Side-chain changes in a minibinder for a phosphohistidine phosphatase

The starting design is a 70-residue helical minibinder that sits on a phosphohistidine phosphatase from the Bacteroidota/Chlorobiota group, mainly against the target's loops. All structures and binding outcomes here are computed predictions, not measurements.

Target sequence: MSFQIQYYYKFYLVNFVILMINLFLCRHAKSSWADTGLRDIERPLNERGKFDAPLMGEILKNKQESADLILSSPAKRAFKTAKIIAEKIGYDLKDIEIEDDLYMAGTNDFLNVLEKMNSKNKNIMLFSHNFGITDFANYISNSKIANIPTCGIVKINFSFSDWKKIKNNKGTLQYFIYPKMFKHGS

Starting design: MDIDLGELNPDEIIAAFEAAAAEFEEDDDFSNYEVRRILAEALKIDDDDERYDVMLYGIRAIQRYRRRAA

Here is the predicted structure of the unmutated complex.
Amino acid sequence: MSFQIQYYYKFYLVNFVILMINLFLCRHAKSSWADTGLRDIERPLNERGKFDAPLMGEILKNKQESADLILSSPAKRAFKTAKIIAEKIGYDLKDIEIEDDLYMAGTNDFLNVLEKMNSKNKNIMLFSHNFGITDFANYISNSKIANIPTCGIVKINFSFSDWKKIKNNKGTLQYFIYPKMFKHGS
Amino acid sequence: MDIDLGELNPDEIIAAFEAAAAEFEEDDDFSNYEVRRILAEALKIDDDDERYDVMLYGIRAIQRYRRRAA
């Protein structure tokens, strides 16, 4: 292989990595309905959710996934899920940002939040709710996911580096994982 | 008009969803098929996180529709 061809491949690979950004769409883990007097925004995780969140965090850690920015719905169940996963992947809990527009977000809410993101953030994780999160995952990756279960995670890759381009462009589904995939006896 | 969905407890979510569904059925405008489908399916869901997420999402969809129509 000639020097010019090897140099071209090296240049292309470097630019490809620099231009890529990743989005993780994370549904909150299973919540508790034990206290029916609680406001919806205050509902905590149940025991299954407290098991599933660290499980999925460990799976992401083993995949060597990282985040430059984690945004969470203000709902307690979403923020708690984000904190548990953040801890597993080595993301500083104090850097998690609460984004009010992620509470019961629809596709347009997701797009509006993401288009404003600083392009230094190559890997962004969003913690939100169904069915908006399933609809958005399908819209933005041209996928046909029937449902993202609690603590399900969708990773989407984009071949651009400016989040503003998300308004008019689609990404590619990299994977869709959820707790039941990794539990024995299911 | 716009309810802060985060402030509702489960009984209030059900009541708000039922009121939204009743109000929407009285409207002769069938322009929002998606909202009607979401409302109809939510009552059949057994899993609490799925059911209440669908109810809240449905109420918010109606709020968006009414805000645009105003």

The binder's N-terminal loop makes backbone hydrogen bonds with target Asp40 and Ile41. Helix 3 supplies most of the side-chain contacts. Its acidic end, with Asp49, Glu50 and Asp53, faces target Lys30 and Arg27, while Tyr52, Val54, Leu56 and Tyr57 rest on a surface that includes target Trp33, Met104 and Phe131. This design is the initial running best.

G6F+E50L ranks worse, and the model cannot place it reliably. Binder Gly6 makes the loop's backbone hydrogen bonds to target Asp40 and Ile41, which a bulky ring might disturb. In helix 3, leucine cannot replace Glu50's salt bridge to target Arg27. Either substitution could be responsible.

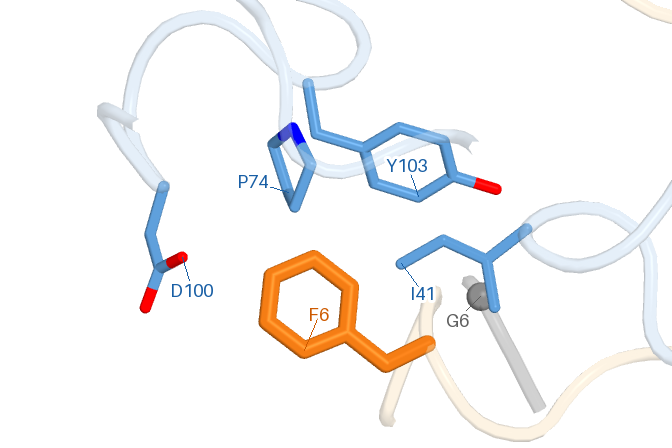
G6F near target Ile41, Pro74, Asp100 and Tyr103, with the old side chain gray, the new one orange and target residues blue. Here and below, any dashes link polar atoms that lie close in one sampled model; a bond that most other predictions lack is treated as absent in the text.

With D53E+R60Q, both in helix 3, predicted affinity increases, and this becomes the running best. Binder Asp53 pairs with target Arg27 and touches Asn130. The longer glutamate keeps Arg27, adds a salt bridge to Arg77, and hydrogen bonds to His28, His129 and the Asn130 backbone. Gln60 only grazes target Tyr103 and Met104, whereas Arg60 lay against Met104. Binder Asp49 also picks up target Trp33. The extra reach into a basic pocket is the likelier explanation, though the substitutions are not separated.

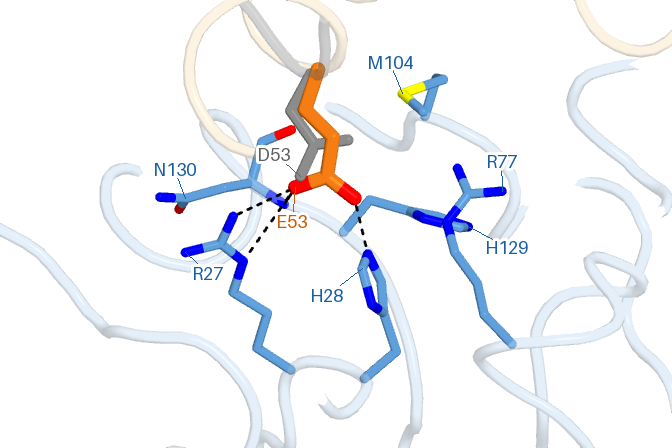
D53E with target Arg27, His28, Arg77, His129 and Asn130.

N9Q+Y57S leaves predicted affinity about the same, so neither is kept. In the binder's loop, Gln9 trades Asn9's contact with target Gly37 for a hydrogen bond to its backbone and touches Arg39. Ser57 gives up the tyrosine's packing on target Gly106, Phe131 and Gly132 but hydrogen bonds to the Phe131 backbone. Binder Glu53 loses its Arg77 bridge, while Leu5, Ile13 and Arg37 gain packing, so the changes may cancel.

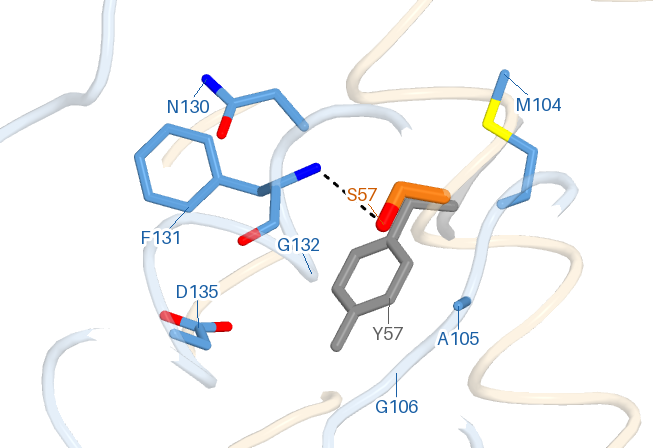
Y57S beside target Gly106, Phe131 and Gly132.

N9W+R64I is a large predicted loss, with no dependable binding arrangement. Binder Arg64, in helix 3, bridges to target Asp109 and hydrogen bonds to the Met104 backbone, and isoleucine can do neither. Tryptophan may also be too large for the loop position beside target Gly37.

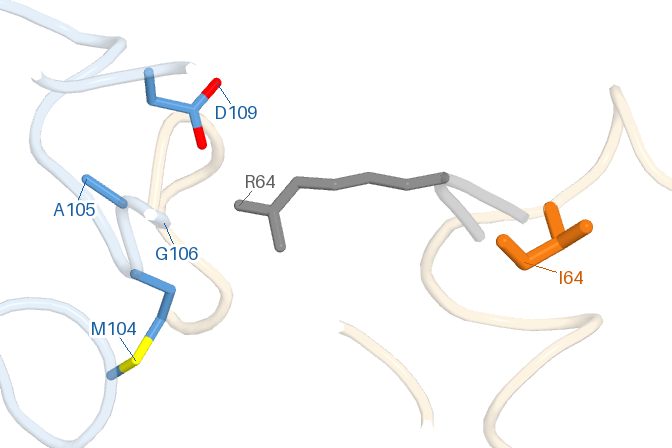
R64I laid onto the earlier design's pose, near target Met104 and Asp109.

N9F+E50R also ranks far worse, and its placement is uncertain. Reversing the charge of binder Glu50 would turn attraction to target Arg27 into repulsion. Position 9 again receives an aromatic ring where glutamine was tolerated, so crowding near target Gly37 may contribute.

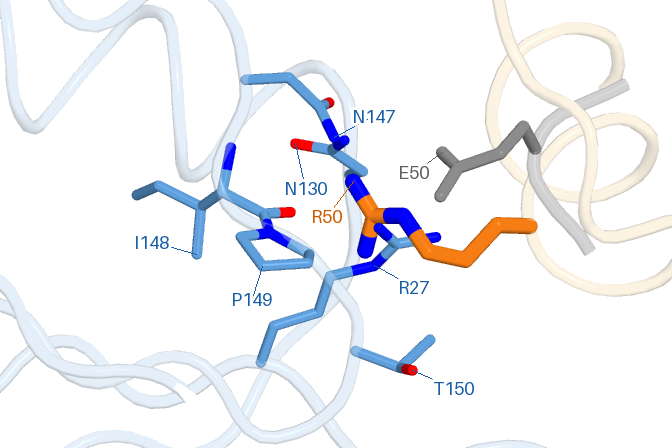
E50R laid onto the earlier design's pose, near target Arg27, Asn130 and Thr150.

I13L+D49E is expected to be a weaker binder. In helix 1, Leu13 loses Ile13's marginal contact with target Asp40. At the start of helix 3, Glu49 keeps the hydrogen bonds to target Ser31 and bridges to target Arg43, but gives up Asp49's salt bridge to Lys30 and its contacts with Trp33. Binder Asp48 leaves Trp33 too. The shorter acid seems to fit this loop better.

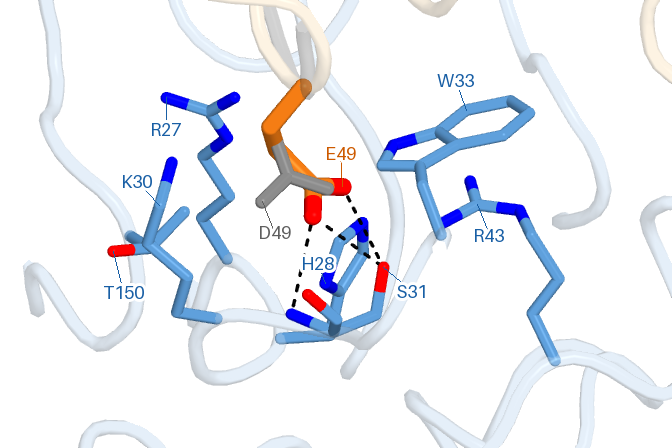
D49E with target Lys30, Ser31, Trp33 and Arg43.

L5M+D49P is predicted to destabilize the complex greatly, and no trustworthy structure emerges. Proline has neither the charge nor the hydrogen-bonding side chain that binder Asp49 offers target Lys30, Ser31 and Trp33. Methionine in place of loop residue Leu5, which rests on target Tyr103, looks milder, but it is not tested alone.

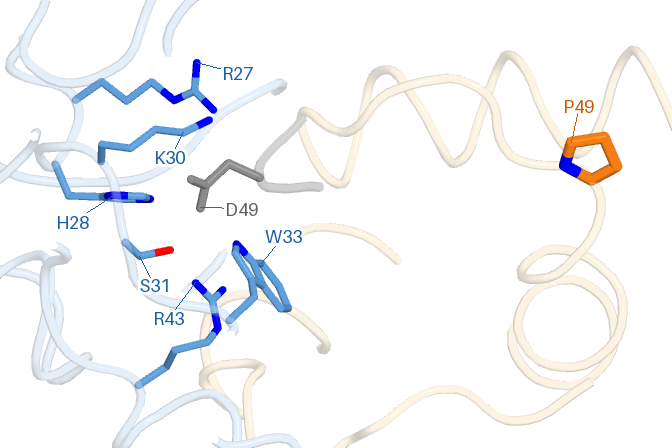
D49P laid onto the earlier design's pose, near target Lys30, Ser31 and Trp33.

E41L+L43R, both in helix 2, brings a large predicted gain and becomes the running best, retaining D53E+R60Q. Binder Glu41 has no persistent contact, whereas Leu41 packs against target Phe131, plausibly extending the nonpolar cover that helix 3 gives that ring. Binder position 43 has no lasting target contact as either leucine or arginine, though an indirect effect is possible. Binder Glu53 gains packing on target Asn130 and loses its hydrogen bond to His129, and Asp48 moves off Trp33.

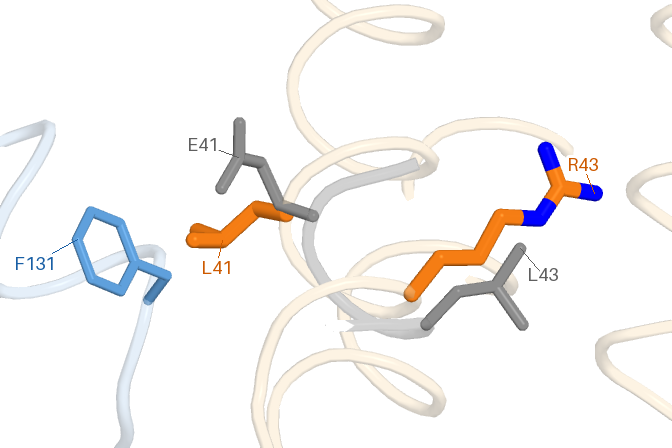
E41L+L43R with target Phe131.

For E34T+D48G, predicted affinity decreases. Thr34 removes the close approach of binder Glu34, in helix 2, to the like-charged target Asp135, which ought to help. Position 48 makes no consistent contact before or after. The contacts do not explain the loss, although glycine could loosen the start of helix 3.

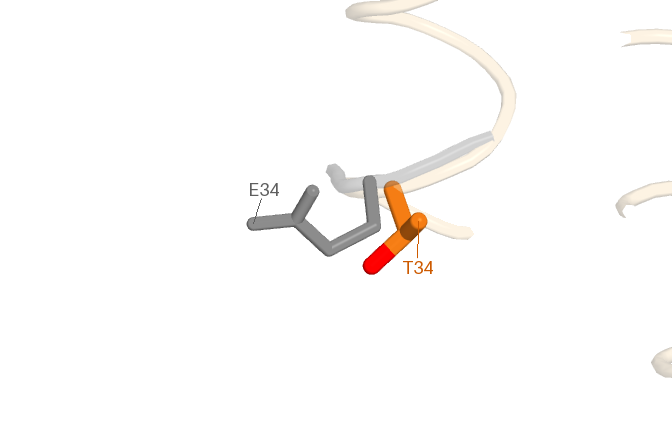
E34T, with no target residue close enough to be drawn.

L8M+E53L ranks far worse and cannot be positioned with confidence. Leucine at binder position 53 puts a nonpolar group where glutamate engages target Arg27, Arg77 and His28, which is probably costly. Loop residue Leu8 binds target Asp40 through its backbone, as methionine could in principle.

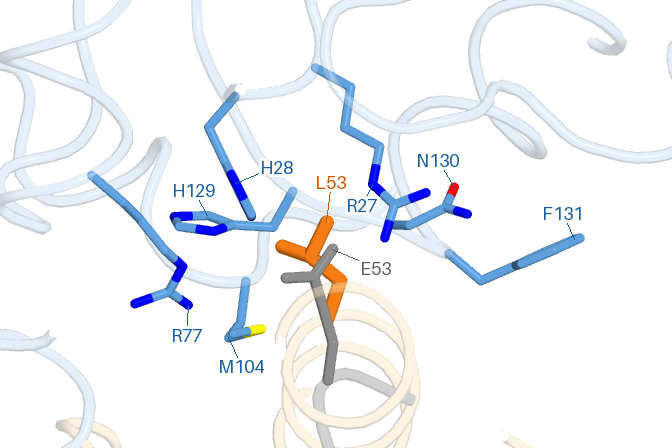
E53L laid onto the earlier design's pose, among target Arg27, His28, Arg77 and His129.

S31T+E50D is expected to be a much weaker binder. Binder loop position 31 stays clear of the target as either serine or threonine, and Asp50 retains Glu50's salt bridge to target Arg27. The contacts leave this drop unexplained.

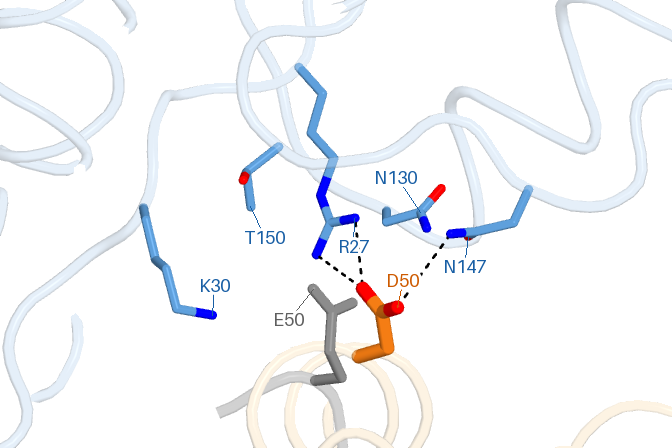
E50D near target Arg27, Lys30 and Thr150.

E7D+Y52A gives a predicted loss. In the binder's loop, Asp7 preserves Glu7's packing and salt bridge with target Arg39. In helix 3, Ala52 still touches target Trp33, but a methyl group offers much less surface than a tyrosine ring, which may be the cost. A new hydrogen bond from binder Gln60 to the target Met104 backbone does not make up the difference.

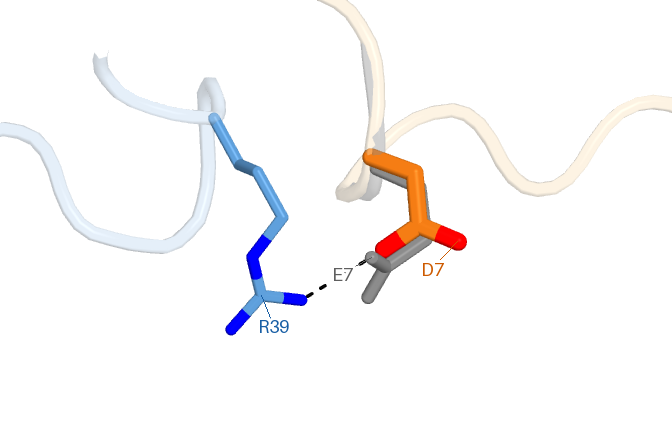
E7D with target Arg39.

E50D+V54A, both in helix 3, ranks worse. Binder Asp50 again holds target Arg27, and Ala54 still meets Phe131, as Asp50 and Ile45 now do too. Alanine may cover the ring less well than valine. However, both designs containing E50D lose ground, so the shortened acid is also suspect.

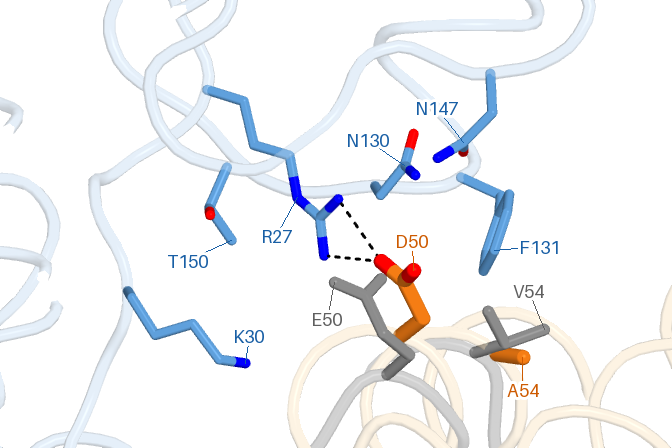
E50D+V54A near target Arg27 and Phe131.

With R37K+D47G, predicted affinity decreases sharply. Binder Arg37, in helix 2, forms a salt bridge to target Asp135 that the shorter lysine does not maintain. Gly47, in the loop before helix 3, loses Asp47's bridge to target Lys30. Both losses plausibly matter, and keeping the charge at position 37 does not keep the contact.

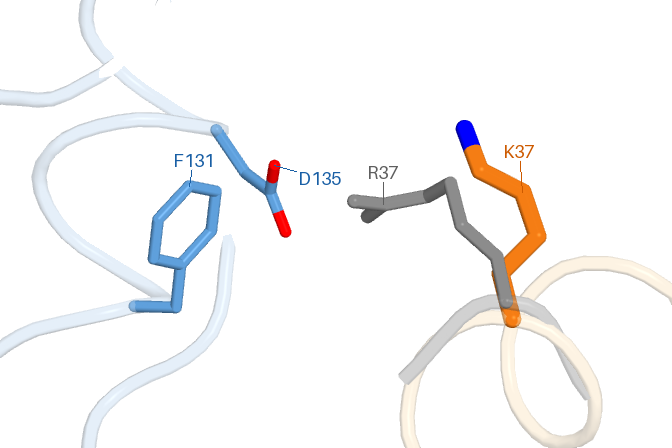
R37K near target Phe131 and Asp135.

I13R+D48G is a large predicted loss. Binder Arg13 touches target Trp33, as Ile13 does, and adds a salt bridge to Asp40, but it also brings positive charge close to target Arg43. That repulsion may offset the bridge. Gly48 again makes no stable contact, and its presence in another weaker design suggests that it shares the blame.

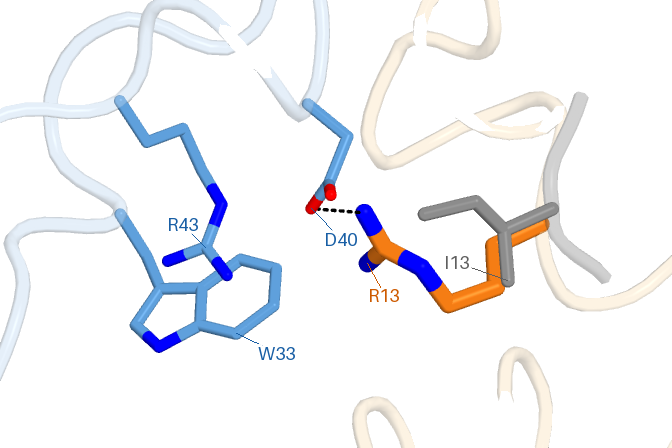
I13R with target Trp33, Asp40 and Arg43.

P10A+Q60K ranks about the same and is not kept. In helix 1, Ala10 retains Pro10's packing on target Trp33 and Thr36 and adds a backbone hydrogen bond to Thr36. Lys60 does more than the glutamine, bridging to target Asp109 and hydrogen bonding to the backbone of Tyr103 and Met104. Binder Arg64 meanwhile loses its own bond to Met104, so the two basic residues may compete for the same partners.

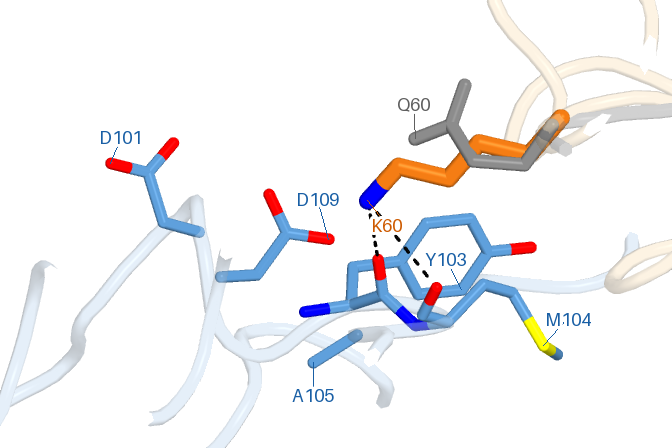
Q60K with target Tyr103, Met104 and Asp109.

The overall best carries E41L+L43R+D53E+R60Q. It ranks far better than the start, and its interface is predicted with confidence.

Final design: MDIDLGELNPDEIIAAFEAAAAEFEEDDDFSNYEVRRILALARKIDDDDERYEVMLYGIQAIQRYRRRAA

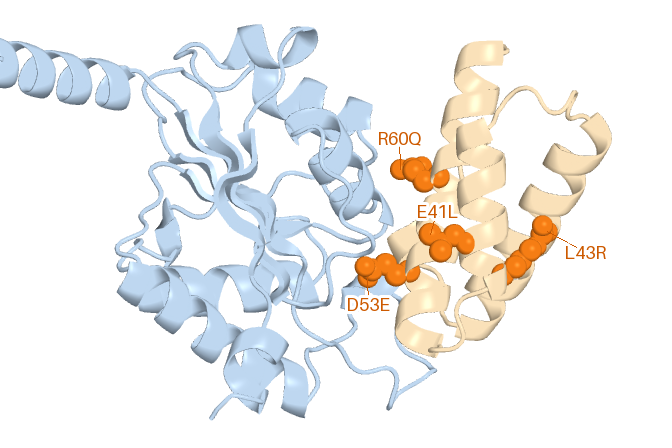
The final complex, with the target pale blue, the binder pale orange and side chains that differ from the start as orange spheres.

Because every design changes a pair of residues, preferences at single positions remain inferences. The predictions favor acids of the right length against the target's basic region: on the binder, Glu53 reaching Arg27 and Arg77, Glu50 at Arg27, and Asp47 and Asp49 at Lys30. They favor nonpolar cover for the target's aromatic rings, with binder Leu41 and Val54 on Phe131, and Tyr52 and Ile13 on Trp33. Binder Arg37 and Arg64 suit the target's Asp135 and Asp109, and the N-terminal loop supplies backbone hydrogen bonds through Gly6 and Leu8. Binder positions 10, 57 and 60 appear more forgiving.

The predictions argue against removing or reversing the binder's interface charges, or assuming that a like-charged replacement will do the same job. They also disfavor designs with aromatic rings at binder positions 6 or 9, glycine at 47 or 48, arginine at 13, or alanine at 52 or 54.